Scientist: How can a small binder grip a helical surface where leucine, proline and alanine lie among histidines and charged side chains? It has to cover the nonpolar groups without stranding the polar ones away from water. The target is an antibiotic biosynthesis monooxygenase from a Chloroflexota bacterium.

Target sequence: MAEVAIVRRVFLLPGREADALAWLHHTEPLRRAAGQTRQFVVRGLIDSHEYQWIQFWRSYEAYDTWRRGPTRADLNDQRGRFMTHEPTRAYDVVE

Starting 63-residue minibinder: DEEKKELIEKIVKEIERMSKDKSKKAEQYSSLLKIFGKEGLIKILRKMTIEQLKALYKLIKSQ

Predicted structure:
């Protein structure tokens, strides 16, 4: 299987948590059009300010094309208003 | 080129229509208008490839 998981730790800015979560949810259709198959946003049980944004993509190629594309660039301009984030990590989906 | 323009118009029209629907799916797509505004959404759609626009339209129409 060529499916991959793209995982990024994010920290939602104080006072903007609801907006940030809504933004992540409402922008998903644009990623799905590019090849994202699913996403999950999970919150730390120990550090409730920490979230993991977990995306599944049909292939790394689809993700890489999206990552370098102009639509993602426009989305990134907005995203920085709601959250800070760490570098992404990529994984093969083995099951 | 003309195919892409027509498809963008169809997508925007469907998203605008969905703003009147209360379903979770309609809410998710109509929120793109809230996030970007109509002109902002059109600018984003113009940057997408024809294949991505076809995929988006299919997602909008699937129920």
């Amino acid at each position: 299987m060529a499916e991959v998981a793209i995982v990024r730790r994010v920290f939602l800015l104080p006072g903007r948590e609801a907006d940030a979560l809504a933004w992540l949810h409402h922008t998903e259709p644009l990623r799905r059009a590019a090849g994202q198959t699913r996403q999950f946003v999970v919150r730390g049980l120990i550090d409730s300010h920490e979230y993991q944004w977990i995306q599944f993509w049909r292939s790394y190629e689809a993700y890489d094309t999206w990552r370098r594309g102009p639509t993602r660039a426009d989305l990134n301009d907005q995203r920085g208003r709601f959250m800070t984030h760490e570098p992404t990590r990529a994984y093969d989906v083995v099951e | 080129d003309e195919e892409k323009k027509e498809l963008i118009e169809k997508i925007v029209k469907e998203i605008e229509r969905m703003s009147k629907d209360k379903s979770k799916k309609a809410e998710q797509y109509s929120s793109l208008l809230k996030i970007f505004g109509k002109e902002g959404l059109i600018k984003i759609l113009r940057k997408m490839t024809i294949e991505q626009l076809k995929a988006l339209y299919k997602l909008i129409k699937s129920q």

Colleague: The structures and binding effects discussed here are all computed predictions, not measurements.

Scientist: In binder helix 4, Ala55 rests against target Ala33. What does p.Ala55Asn do?

Colleague: It is predicted to boost binding, and the swap is kept. Asn55 still touches target Ala33 and adds a hydrogen bond to its backbone. The amide probably helps by reaching a polar group that a methyl cannot use.

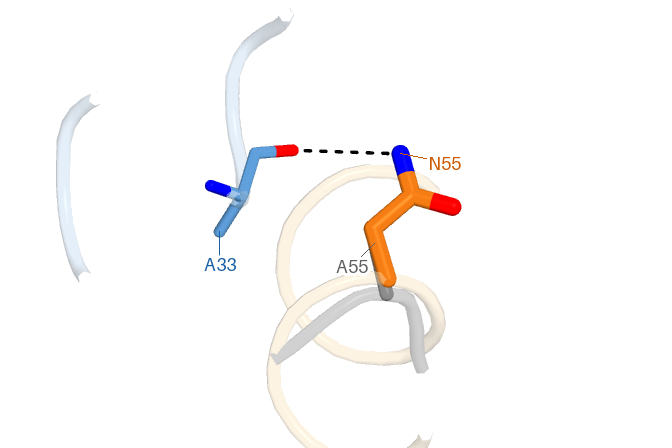
The p.Ala55Asn swap beside target Ala33, with the old side chain gray, the new one orange and the target blue. These views use one predicted model apiece and draw its polar contacts as dashes; the description keeps to bonds found in a majority of the models.

Scientist: Met48, in a binder loop, touches target Leu30 and Thr71. What about p.Met48Trp?

Colleague: This is predicted to destabilize the complex severely, so Met48 stays. The mutant has no reliable placement on the target. Perhaps a rigid indole cannot fit where flexible methionine does.

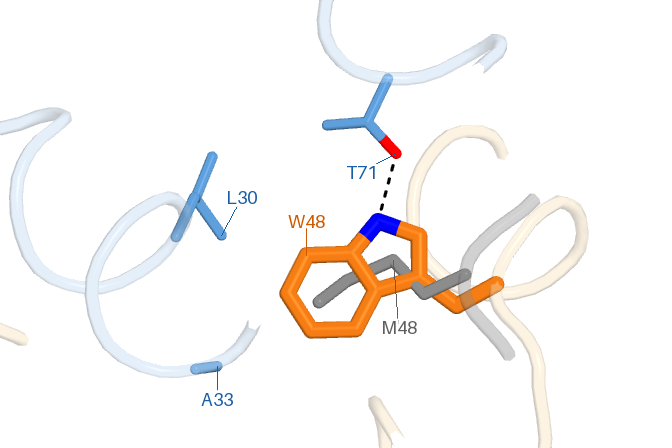
The p.Met48Trp swap with target Leu30, Ala33 and Thr71.

Scientist: Binder Leu59, in helix 4, lies against target Arg32. How does p.Leu59Phe fare?

Colleague: Binding is predicted to diminish sharply, and leucine is retained. No dependable bound arrangement emerges, so a poor fit for the larger ring is only a guess.

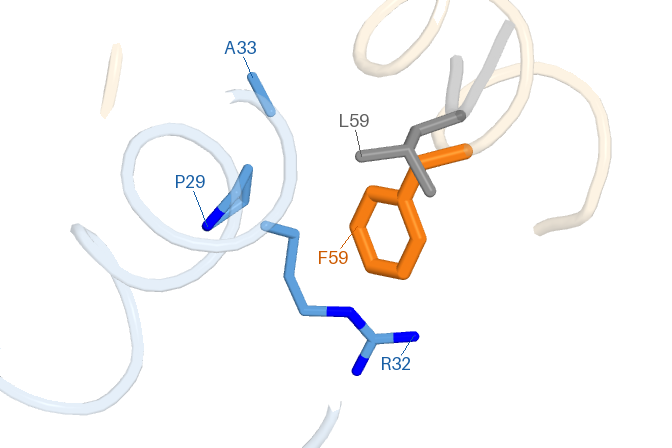
The p.Leu59Phe swap near target Pro29, Arg32 and Ala33.

Scientist: In binder helix 3, Ile44 contacts target Leu30 and Asp74. What happens with p.Ile44Lys?

Colleague: The swap is predicted to destabilize the complex and is dropped. Lys44 forms a salt bridge with target Asp74 and touches Leu75, but both it and binder Met48 lose contact with target Leu30. The charge pair apparently cannot repay the lost nonpolar packing.

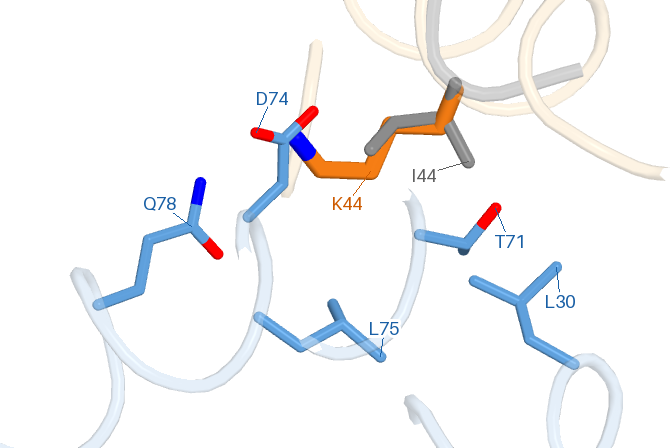
The p.Ile44Lys swap among target Leu30, Asp74 and Leu75.

Scientist: Gln28, in binder helix 2, hydrogen-bonds to the backbone of target His25 and touches His25, His26 and Pro29. What about p.Gln28Asn?

Colleague: It is predicted to diminish binding greatly, so it is set aside. The mutant cannot be positioned with confidence. Asparagine offers the same amide on a chain one carbon shorter, which may leave it out of reach.

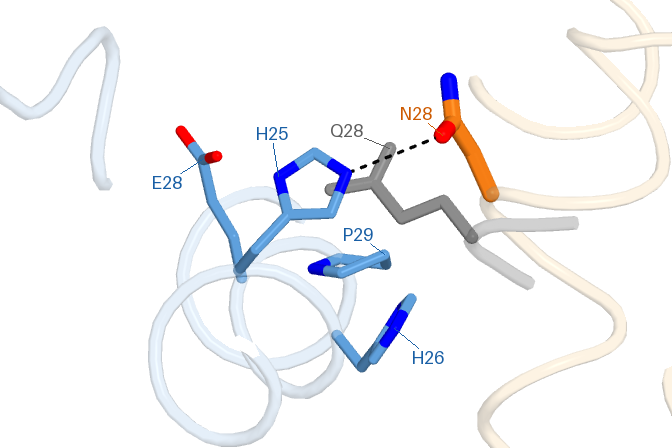
The p.Gln28Asn swap with target His25, His26 and Pro29.

Scientist: And p.Gln28Phe, replacing that same glutamine and its contacts?

Colleague: That is predicted to stabilize the complex, giving the best design so far. Phe28 gives up the hydrogen bond and lies against target Glu28, Pro29 and Arg32. Binder Ser31 gains a hydrogen bond to the target His26 backbone, and binder Leu32 reaches target Pro29, while binder Phe36 and Leu56 lose target Gln78 and Pro29, respectively. The ring's broad packing plausibly outweighs the losses.

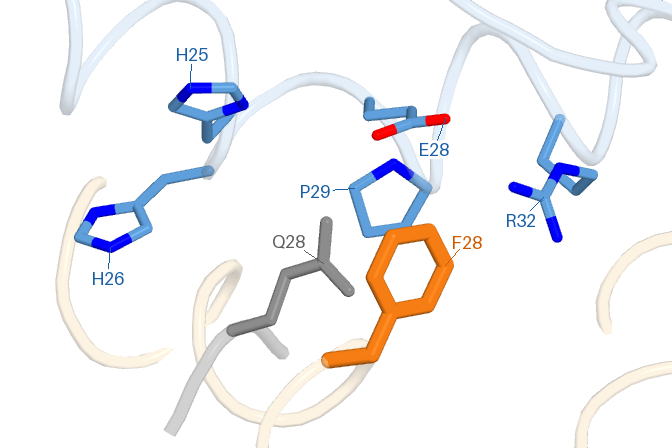
The p.Gln28Phe swap with target His25, Glu28, Pro29 and Arg32.

Scientist: Binder Phe36, in helix 2, now touches target Leu30 and Leu75. What does p.Phe36Leu do?

Colleague: The complex is predicted to be strongly destabilized, so Phe36 remains. There is no trustworthy bound model, but leucine may be too small to span the two target leucines.

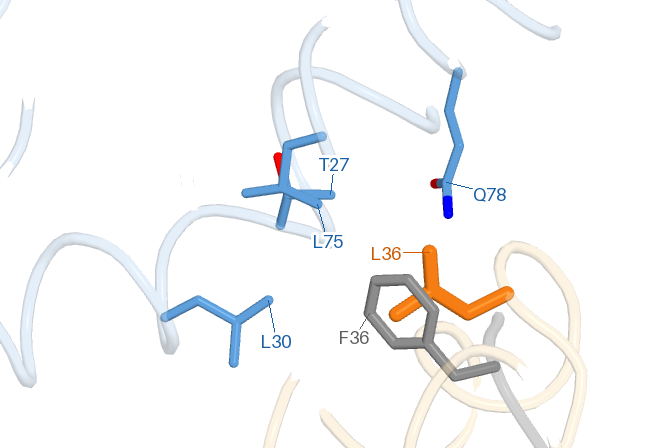
The p.Phe36Leu swap among target Thr27, Leu30, Leu75 and Gln78.

Scientist: On the same helix, binder Tyr29 leans on target Pro29. How about p.Tyr29Ile?

Colleague: It is predicted to diminish binding markedly, and tyrosine stays. Ile29 still touches target Pro29, binder Leu56 and Leu59 join it there, and binder Phe28 reaches target His25. These contacts do not explain the loss.

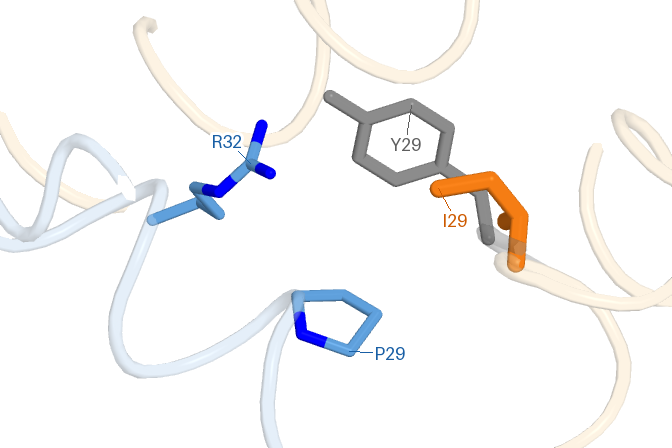
The p.Tyr29Ile swap beside target Pro29 and Arg32.

Scientist: Binder Phe28 covers target Glu28, Pro29 and Arg32. What follows from p.Phe28Asp?

Colleague: This mutant is predicted to destabilize the complex greatly and is discarded. Asp28 hydrogen-bonds to target His25 but loses the ring's packing, and the contact changes elsewhere that came with phenylalanine reverse. A short carboxylate probably covers too little, and target Glu28 may repel it.

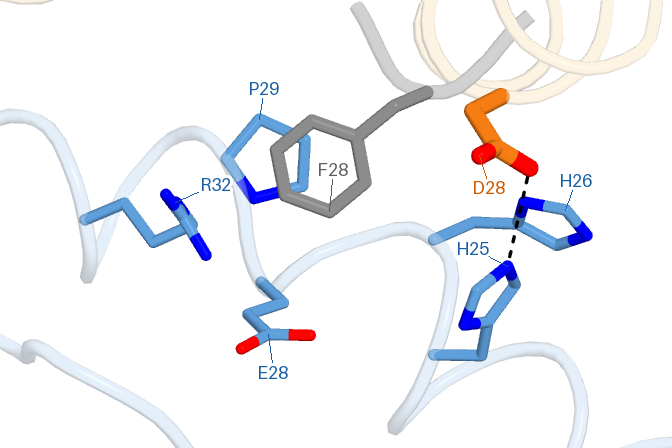
The p.Phe28Asp swap with target His25, Glu28, Pro29 and Arg32.

Scientist: Binder Leu32, in helix 2, sits against target Pro29 and Leu30. What about p.Leu32Phe?

Colleague: Predicted binding diminishes steeply, so Leu32 is kept. The mutant finds no convincing position on the target, possibly because the ring crowds a space suited to leucine.

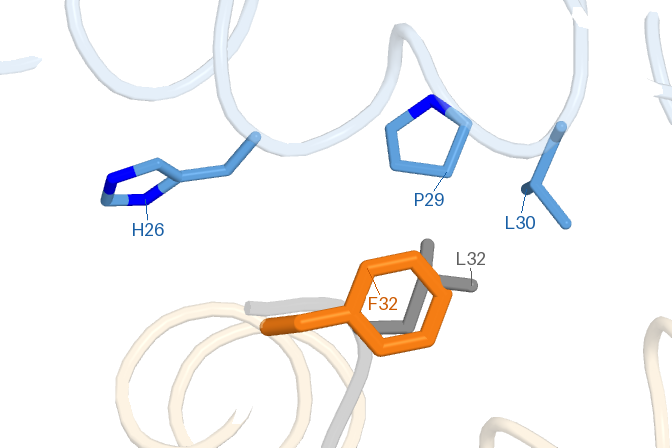
The p.Leu32Phe mutant overlaid on the earlier design's pose, with target His26, Pro29 and Leu30.

Scientist: Next door, binder Ser31 touches target His26 and hydrogen-bonds to its backbone. What does p.Ser31Tyr do?

Colleague: It is predicted to destabilize the complex severely and is not adopted. Tyr31 touches target Ala22, Trp23 and His26 but loses the hydrogen bond. Binder Phe28 trades target Glu28 for His25 and His26, while binder Leu32 and Phe36 lose target Pro29 and Leu30, respectively. The added bulk seems to disturb packing along the helix.

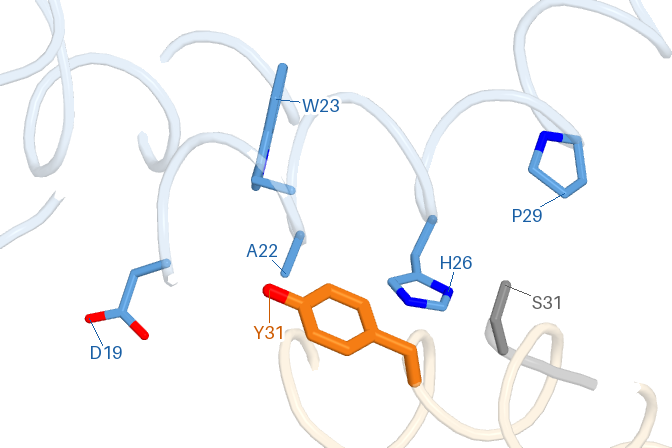
The p.Ser31Tyr swap near target Ala22, Trp23 and His26.

Scientist: And p.Ser31Gly, at that same serine against target His26?

Colleague: Glycine is predicted to boost binding and is carried forward. It only grazes target His26, with no hydrogen bond, while binder Phe28 gains contact with target His25. Although glycine usually costs helix stability, both swaps here suggest that leaving room matters more.

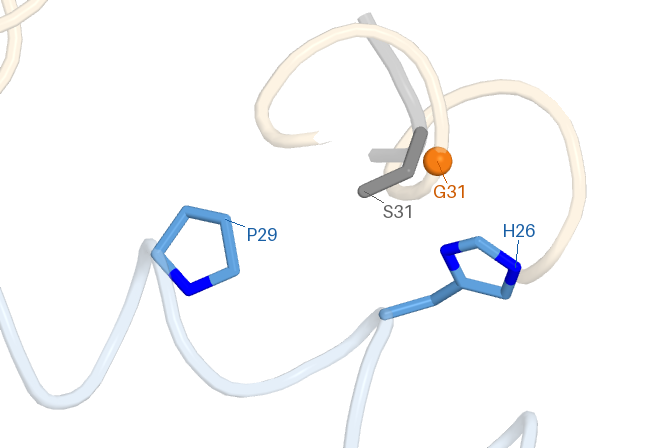
The p.Ser31Gly swap beside target His26 and Pro29.

Scientist: In binder helix 2, Phe28 now touches target His25, Glu28, Pro29 and Arg32, and binder Ile35 touches target Trp23 and His26. What about p.Phe28Gln with p.Ile35Val?

Colleague: Together they are predicted to stabilize the complex, and both enter the best design so far. Gln28 touches target His25 and Pro29 and hydrogen-bonds to the His25 backbone, to Glu28 and, through its own backbone, to His26. Val35 touches target His26, and its backbone bonds to target Gln78.

Binder Glu27 also bonds to target His25. Binder Phe36 and Leu56 regain target Gln78 and Pro29, whereas binder Leu32 and Ile44 lose target Pro29 and Thr71. The richer hydrogen bonding may explain the gain, but neither swap can be credited alone.

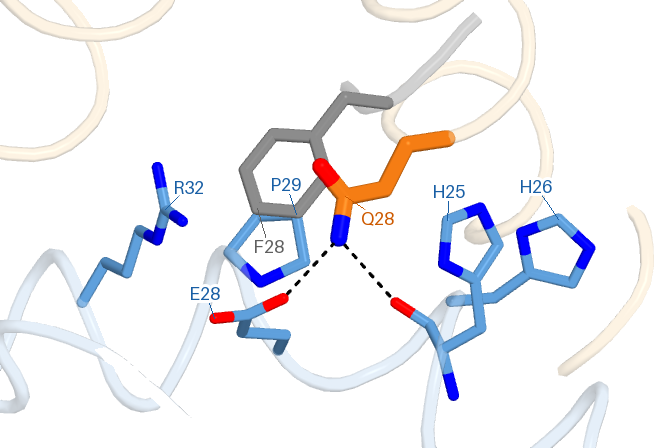
The p.Phe28Gln swap with target His25, His26, Glu28 and Pro29.

Scientist: Binder Gln28 holds that network, and Leu56 in helix 4 touches target Pro29 and Ala33. How does p.Gln28Met with p.Leu56Glu fare?

Colleague: The pair is predicted to diminish binding greatly, so neither is kept. Met28 still touches target His25 and Pro29 but loses the hydrogen bonds, and Glu56 sets a charge against nonpolar target Pro29 and Ala33. Either change could be responsible.

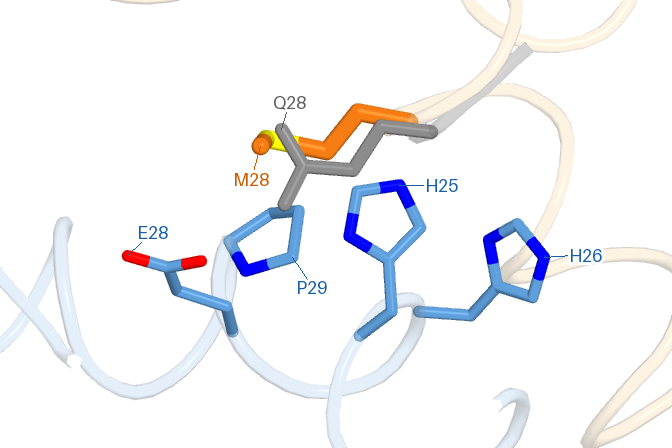
The p.Gln28Met swap with target His25, His26, Glu28 and Pro29.

Scientist: Lys47, in binder helix 3, touches target Pro70 and forms a salt bridge with Asp74. What about p.Lys47His?

Colleague: Predicted binding is essentially unchanged, and lysine stays. His47 keeps the target Pro70 contact and hydrogen-bonds to Asp74, which apparently substitutes for the salt bridge.

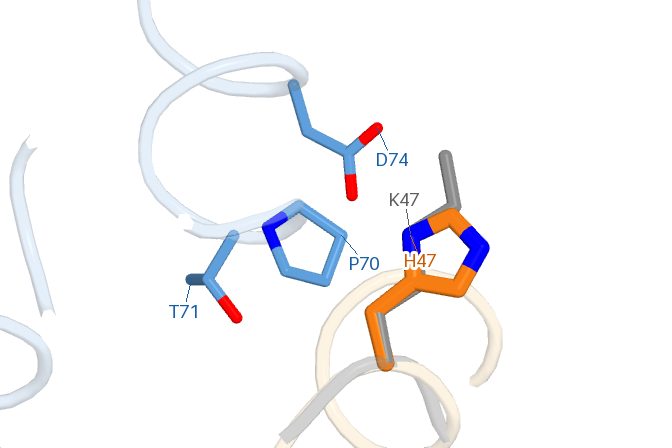
The p.Lys47His swap near target Pro70, Thr71 and Asp74.

Scientist: What if p.Gln28Ile and p.Lys47Thr come together, changing the binder's partners for target His25 and Asp74?

Colleague: They are predicted to destabilize the complex and are left out. Ile28 retains only its backbone bond to target His26, and binder Glu27 loses target His25. Thr47 keeps target Pro70 but exchanges Asp74 for packing and hydrogen bonds with Thr71, which binder Ile44 also reaches. The gains seem not to cover the losses, though the two swaps' effects cannot be separated.

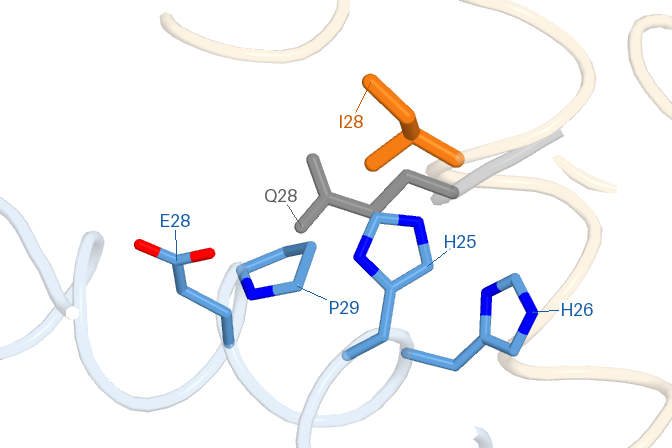
The p.Gln28Ile swap with target His25, His26, Glu28 and Pro29.

Scientist: Which design is best overall?

Colleague: The one carrying p.Ser31Gly, p.Ile35Val and p.Ala55Asn, with position 28 back at glutamine. It is predicted to boost binding greatly over the start, with a confidently modelled interface.

Final sequence: DEEKKELIEKIVKEIERMSKDKSKKAEQYSGLLKVFGKEGLIKILRKMTIEQLKNLYKLIKSQ

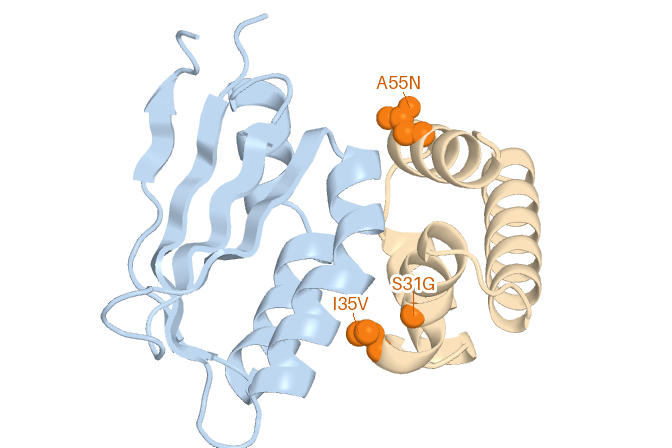
The final complex, with the target pale blue, the binder pale orange and side chains that differ from the start as orange spheres.

Scientist: So what does this target want from a binder?

Colleague: The predictions favor closely fitted nonpolar side chains: binder Leu32, Phe36, Ile44 and Met48 around target Leu30, and binder Tyr29, Leu56 and Leu59 along target Pro29, Arg32 and Ala33. They also favor minimal bulk at binder position 31, asparagine at 55 for the target Ala33 backbone, and lysine or histidine at 47 for target Asp74. Binder position 28 seems to need reach, from phenylalanine's packing or from glutamine's hydrogen bonds alongside Gly31 and Val35.

On the binder, they disfavor large rings at 31, 32, 48 and 59, replacing the rings at 29 and 36 with branched chains, short polar residues at 28, and lysine at 44. Glutamate at 56 is also suspect, though it appears only in a pair.